The target is a DUF1381 domain-containing protein.

Target sequence: MEMNIKQYFLVERDEKGQETCLIKNYGNGFNKGGTPQSAHKFMNEADAKTACTVQNTLATIFGNNTFTYYIEETISRTKKQQDGQNYVEGTEETE

Starting binder sequence: GYLKERIIKARRKDKDGNIYYATLRFYLQEDGKSFYLRIERRDSKGKLSKPLTVPFEDASEKDMEEEYNIYRSLLEEVQRRNPRFKILN

Co-folded model of the target and the binder:
């Protein structure tokens, strides 16, 4: 069986074009300096959209020259048999 | 035109003592099926910085009020934690 998992994380681009992923800070906000691996993960797109908009709103209010967007990450997992073939559900023999 | 508007006004002082004014305006479109949020920041002379406009498609008046409340609560927390930031309305 193939399993697809979607999750989301935030990327901040500074005015020099340098990008960093946002990690959750000790409070309820985000720090820069993360990687795609270490980034805080959202499990639904609506929460990522909201967080992204909040980051850009705060940047505008405080005059920061940064831009935040989010990444949709899809993880695909496939069951494999020892010979490299995909595992097919229900292939076990029934008597 | 638009059906309804909500606004948050704020004042901010930077660490150099410069004063800035921010507004967050929520505009419900005339069809009642979308709104946008306009964020503007102006210095004490009224000069506009780079503004931000965020569209919200497939969104009702109720959705706009919920979004307004999210930002109102967020900015109230910023005010509580930042003595250089104050909501004006």
């Amino acid at each position: 069986m193939e399993m697809n998992i979607k999750q989301y994380f935030l990327v901040e681009r500074d005015e020099k074009g340098q990008e960093t992923c946002l990690i959750k800070n000790y409070g309820n906000g985000f720090n820069k300096g993360g990687t795609p691996q270490s980034a805080h993960k959202f499990m639904n797109e609506a929460d990522a959209k909201t967080a992204c908009t909040v980051q850009n709103t705060l940047a505008t209010i405080f005059g920061n020259n940064t831009f935040t967007y989010y990444i949709e990450e899809t993880i695909s997992r496939t069951k494999k048999q020892q010979d490299g073939q995909n595992y097919v559900e229900g292939t076990e023999e029934t008597e | 035109g638009y059906l309804k508007e909500r606004i948050i006004k704020a004042r901010r002082k930077d660490k150099d003592g410069n004063i800035y004014y921010a507004t967050l305006r929520f505009y419900l479109q005339e069809d009642g099926k979308s709104f946008y949020l306009r964020i503007e920041r102006r210095d004490s002379k009224g000069k506009l910085s780079k503004p931000l406009t965020v569209p919200f498609e497939d969104a009702s008046e109720k959705d706009m009020e919920e979004e307004y409340n999210i930002y109102r609560s967020l900015l109230e927390e910023v005010q509580r934690r930042n003595p250089r930031f104050k909501i004006l309305n």

However plausible they look, all structures and binding effects described here are computed, not measured.

What happens with Y71I, which replaces a tyrosine on the binder's helix that lies against target Val54 and Thr57 and hydrogen-bonds to the latter?

Prediction: Binding is essentially unchanged in the model, so the starting design remains the current lead. Ile71 only grazes target Thr53 and Val54, while binder Pro55 and Phe56 gain contacts with target Lys49, and binder Glu67 hydrogen-bonds to target Thr50. These gains may offset the lost ring.

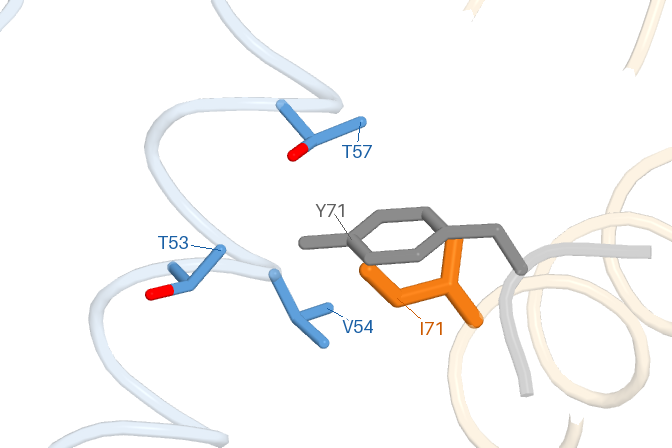
Y71I beside target Thr53, Val54 and Thr57, with the old side chain gray, the new one orange and target residues blue. Each close-up shows one of several predicted models, with close polar atoms joined by dashes; some don't hold up in repeat predictions, and the text doesn't count them.

Binder Leu52, on the fourth strand, rests against target Asn56 and Thr60. How does L52Y fare?

Prediction: The variant is expected to be a weaker binder, and Leu52 stays. The complex cannot be modelled reliably, so the new contacts are unknown. The rigid ring may be too bulky for the leucine's place.

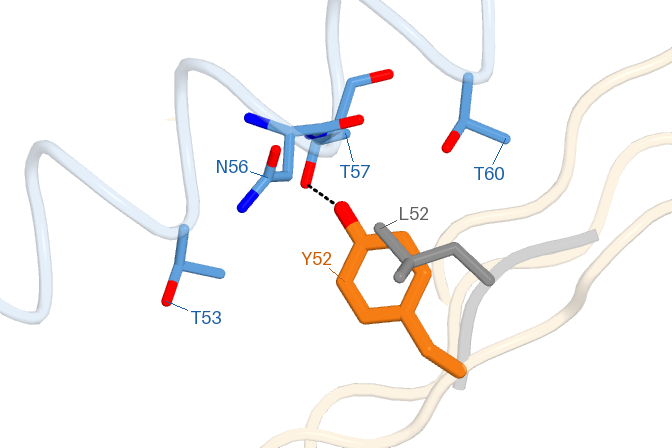
L52Y with target Thr53, Asn56, Thr57 and Thr60.

On the binder's third strand, Arg41 hydrogen-bonds to the backbone of target Ile61 and touches Ile61, Phe62 and Gly63. What does R41K do?

Prediction: Modelled binding is reduced, and Arg41 is kept. No dependable arrangement of the two chains emerges. Lysine preserves the charge, which suggests that arginine's reach and flat, hydrogen-bonding tip are what suit the end of the target helix.

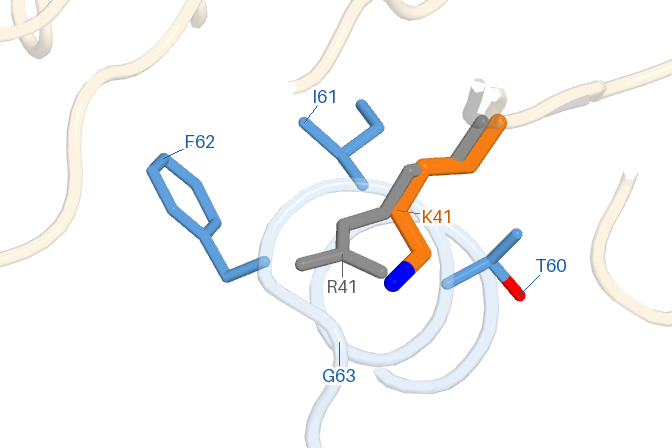
R41K with target Thr60, Ile61, Phe62 and Gly63.

Binder Ala22, on the second strand, contacts target Ile61, while binder Asn82, in a loop, brushes target Phe62. What comes of A22M with N82L?

Prediction: This design is less likely to bind, by the model, and is dropped. Its placement on the target is uncertain. Methionine might crowd target Ile61, but the effects of the two substitutions cannot be separated.

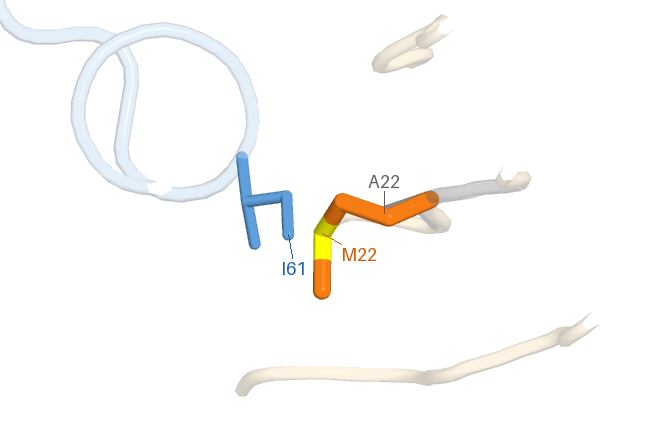
A22M near target Ile61, with the variant laid onto the earlier design's pose.

Leu24, also on the binder's second strand, presses against target Ile61. What is the effect of L24N?

Prediction: The substitution is predicted to weaken binding greatly, so Leu24 remains. There is no trustworthy bound structure to inspect, but a polar amide is probably a poor replacement for leucine beside the hydrocarbon side chain of target Ile61.

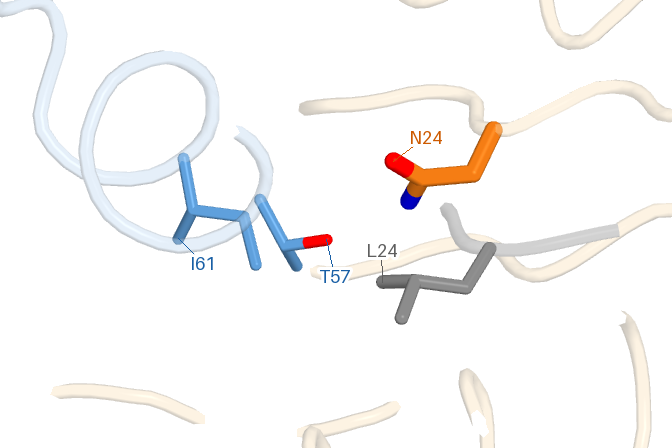
L24N with target Thr57 and Ile61.

Val78, on the binder's helix, only just reaches target Phe62. How does V78I compare?

Prediction: Computed binding is improved, and this variant becomes the current lead. Ile78 sits firmly against target Phe62, although binder Leu75 loses its contact with target Ile61. The extra carbon likely fills a gap beside the aromatic ring.

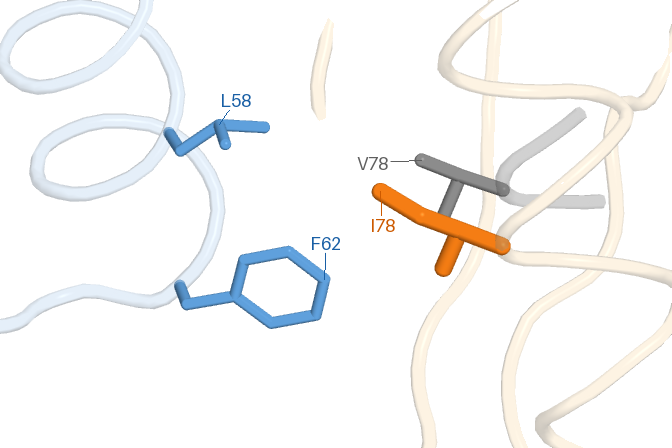
V78I with target Leu58 and Phe62.

Along the same helix, binder Tyr71 meets target Val54 and hydrogen-bonds to Thr57, and binder Leu74 touches target Leu58. What follows from Y71H with L74V?

Prediction: The pair is predicted to strengthen binding, and both are carried forward. His71 lies against target Thr53, Val54 and Thr57, and Val74 against target Val54 and Leu58. Binder Leu24 and Phe56 pick up target Thr57 and Thr53, respectively, and binder Glu67 hydrogen-bonds to target Thr50. Smaller side chains may let the helices settle together, though neither substitution can be credited alone.

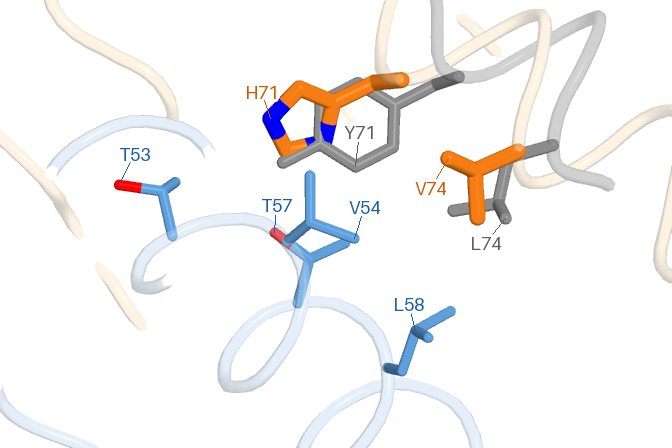
Y71H and L74V with target Thr53, Val54, Thr57 and Leu58.

Binder Ile39, on the third strand, contacts target Thr57 and Thr60, and Glu67 on the binder's helix touches and hydrogen-bonds to target Thr50. What do I39K and E67L do together?

Prediction: The result is expected to be a much weaker binder, and the current lead stands. The model finds no convincing way to seat it. Burying a charge at position 39 could be costly, as could losing the glutamate's hydrogen bond.

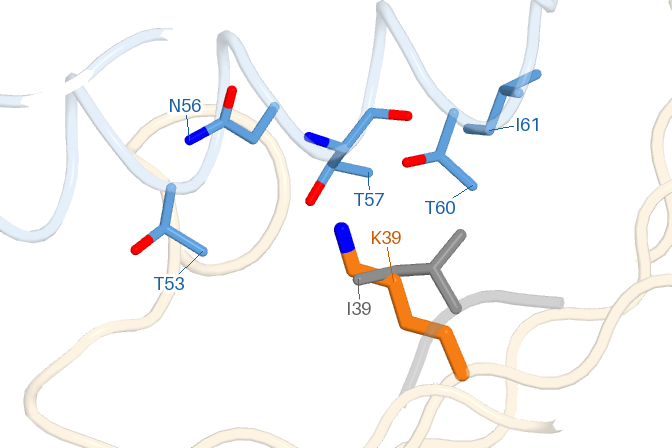
I39K, laid onto the earlier design's pose, with target Thr53, Asn56, Thr57, Thr60 and Ile61.

Binder Val74 sits against target Val54 and Leu58. How does the design respond to V74K?

Prediction: Modelled binding is about the same, and Val74 is retained. Lys74 touches the same target residues, presumably using its hydrocarbon stem while its charged tip stays in water.

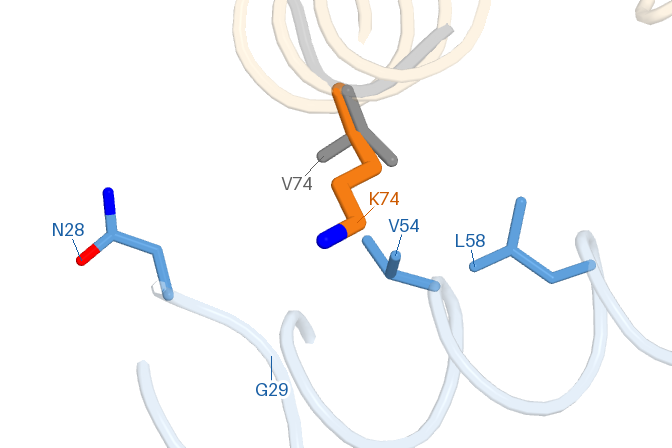
V74K with target Asn28, Gly29, Val54 and Leu58.

In the current lead, Ile78 contacts target Leu58 and Phe62, and Phe85 on the binder's fifth strand also meets Phe62. What about I78V with F85M?

Prediction: Computed binding is far weaker, so neither is adopted. Val78 still contacts target Phe62 but not Leu58, Met85 merely skims target Ile61, and binder Arg41 loses its hydrogen bond to the target backbone. Together the substitutions appear to loosen the hydrophobic cluster around Phe62.

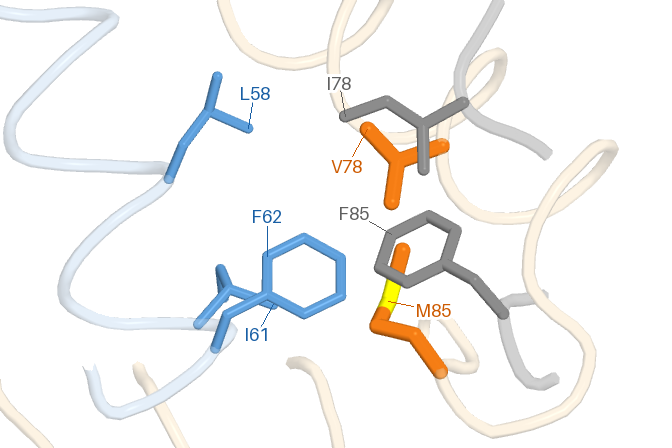
I78V and F85M with target Leu58, Ile61 and Phe62.

Binder Arg41 hydrogen-bonds to target Ile61 and touches Gly63, while binder Phe85 leans on target Phe62. What results from combining R41K and F85S?

Prediction: By the model, this variant is far less likely to bind, and it is set aside. Its contacts cannot be assigned with confidence. R41K was unfavorable alone in an earlier step, and replacing an aromatic ring with a small polar group probably adds to the cost.

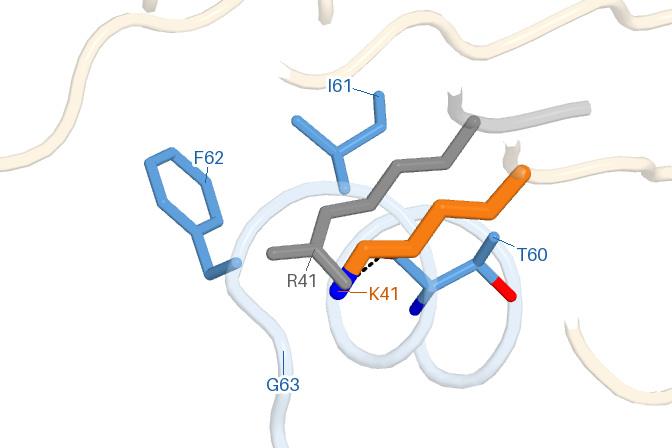
R41K beside target Thr60, Ile61, Phe62 and Gly63.

Binder Ile39 lies across target Thr57 and Thr60. What does I39V bring?

Prediction: The design is expected to be a stronger binder and takes over as the current lead. Val39 touches the same threonines, so the contacts do not explain the gain. A shorter branched side chain may simply fit with less strain.

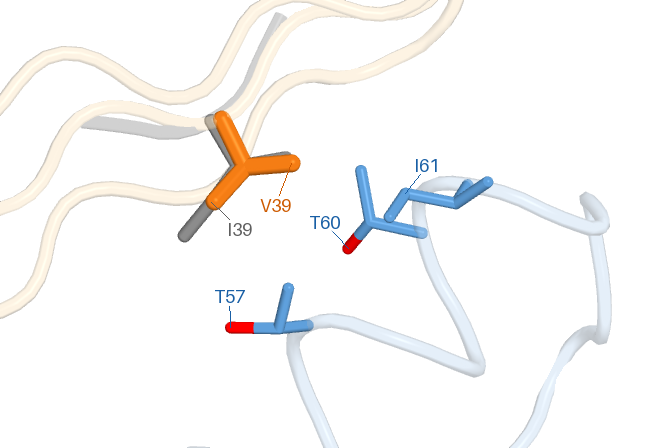
I39V with target Thr57, Thr60 and Ile61.

Arg12, on the binder's first strand, rests on target Phe62, and binder Val39 on target Thr57 and Thr60. How do R12W and V39S fare?

Prediction: Binding is effectively unchanged in the model, and neither is kept. Trp12 contacts target Phe62 and hydrogen-bonds to the backbone of Ile61, and binder Arg41 also reaches Phe62. Ser39 makes only glancing contacts, however, and binder Leu24 and Leu75 lose target Ile61. Gains and losses may cancel.

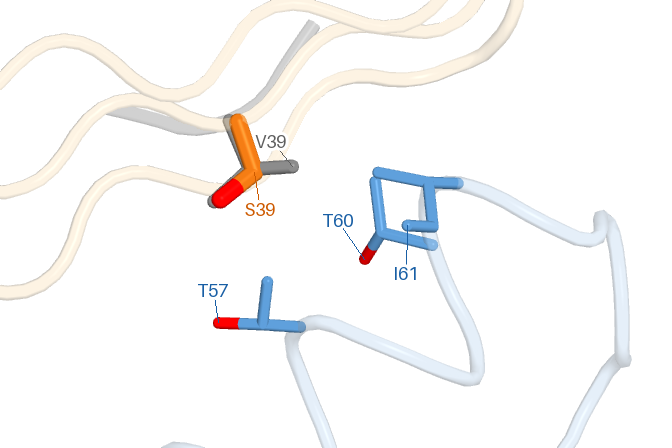
V39S with target Thr57, Thr60 and Ile61.

Binder Pro55, on the fourth strand, makes a backbone hydrogen bond to target Lys49. What happens with P55Y?

Prediction: The variant is about as likely to bind, by the model, and Pro55 stays. Tyr55 makes the same bond, while binder Phe56 loses target Thr53. A contact made through the backbone plausibly depends little on the side chain.

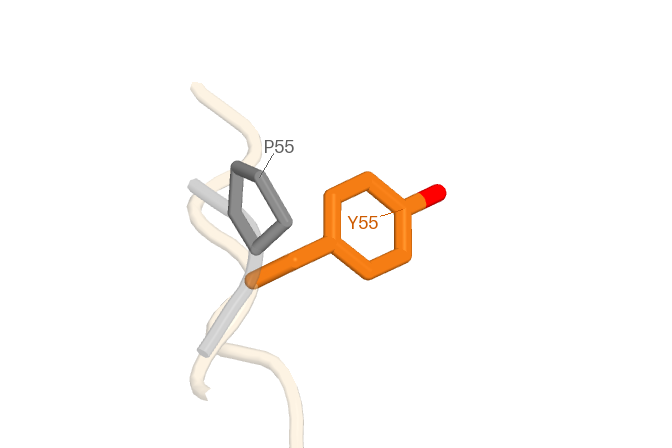
P55Y, with no target residue close enough to be drawn.

Binder Arg12 touches target Phe62, and binder Glu67 hydrogen-bonds to target Thr50. What is the outcome of R12Y with E67L?

Prediction: Modelled binding is stronger, and both join the current lead. Tyr12 lies against target Phe62 and hydrogen-bonds to its backbone, and binder Arg41 gains contact with that residue too. Leu67 hardly reaches target Thr50, binder Val54 and Phe56 lose target Thr53, and Phe56 also loses target Lys49. The gains around Phe62 may outweigh these losses, although this step isolates neither substitution. That Leu67 is tolerated here points to Lys39 as the likelier problem in the earlier pairing.

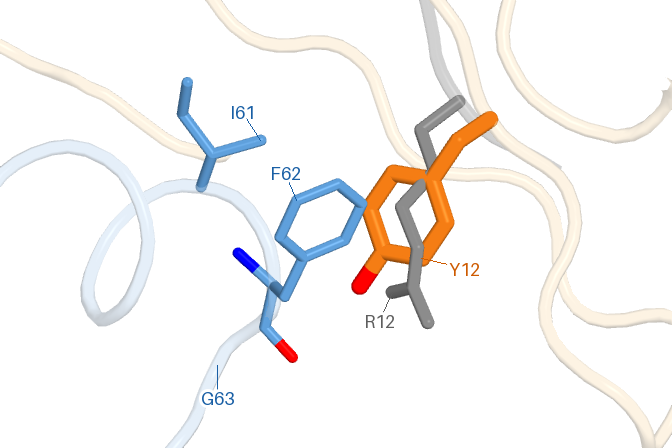
R12Y with target Ile61, Phe62 and Gly63.

Binder Pro51, in a loop, lightly touches target Thr60, while Arg81 on the binder's helix has no consistent target contact. What do P51A and R81L do?

Prediction: Computed binding is about unchanged, and the current lead holds. Ala51 likewise grazes target Thr60, and Leu81 finds no steady partner. Binder Lys50 gains target Thr60 and Gly63, binder Arg41 trades packing against target Ile61 and Phe62 for Thr60, and binder Tyr12 loses its hydrogen bond. The contacts seem to be redistributed without net benefit.

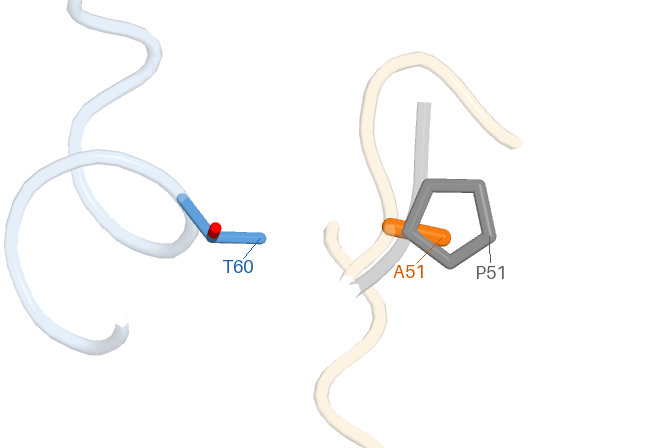
P51A with target Thr60.

Binder Tyr12 both touches and hydrogen-bonds to target Phe62, and binder Val39 meets target Thr57 and Thr60. How does Y12M with V39W compare?

Prediction: Binding is sharply reduced in the model, and both are rejected. Met12 contacts target Ile61 and Phe62 without the hydrogen bond, and Trp39 spreads over target Thr57, Thr60 and Ile61. Binder Phe56 regains target Thr53, but binder Arg41 stops packing against target Ile61 and Phe62. The large indole may displace the neighboring arginine, though losing the tyrosine could also matter.

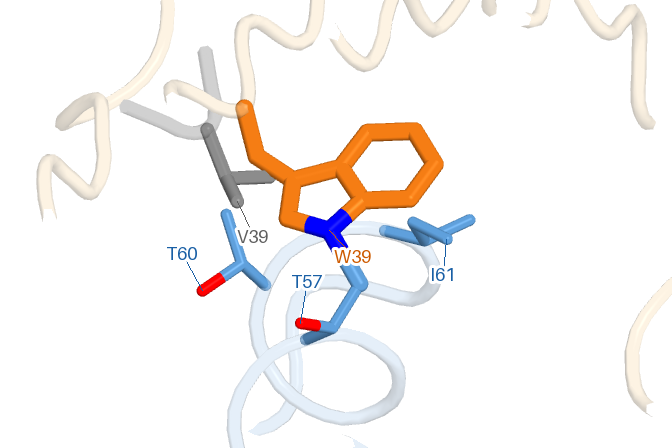
V39W with target Thr57, Thr60 and Ile61.

The best design of the series carries R12Y, I39V, E67L, Y71H, L74V and V78I. Its predicted binding is much stronger than that of the starting design, and its interface is modelled with confidence.

Final binder sequence: GYLKERIIKARYKDKDGNIYYATLRFYLQEDGKSFYLRVERRDSKGKLSKPLTVPFEDASEKDMEELYNIHRSVLEEIQRRNPRFKILN

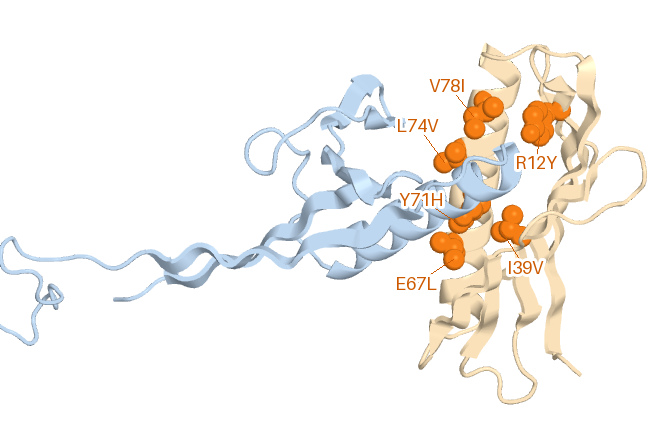
The final complex, with the target pale blue, the binder pale orange and side chains that differ from the start as orange spheres.

The predictions favor a binder that surrounds Ile61 and Phe62, at the end of the target helix, with nonpolar surfaces. Binder Ala22, Leu24 and Leu75 cover target Ile61, while binder Tyr12, Ile78 and Phe85 enclose target Phe62, with isoleucine preferred to valine at 78. Hydrogen bonds to the target backbone complete this patch, coming from binder Arg41, which lysine does not match, and from Tyr12, whose benefit appears only alongside E67L.

Along the rest of the target helix, the predictions favor moderate size: binder Val39 against target Thr57 and Thr60, binder Leu52 against target Asn56 and Thr60, and the binder pair His71 and Val74 against target Val54, Thr57 and Leu58. Binder Ile70 adds a contact with target Thr50. Binder positions 51, 55, 74 and 81 appear to allow some variation.

The predictions argue against a polar amide at binder position 24, tyrosine at 52 and lysine at 41. With less certainty, because the evidence comes from paired substitutions, they also argue against charge or great bulk at 39, a long side chain at 22 and losing the aromatic ring at 85.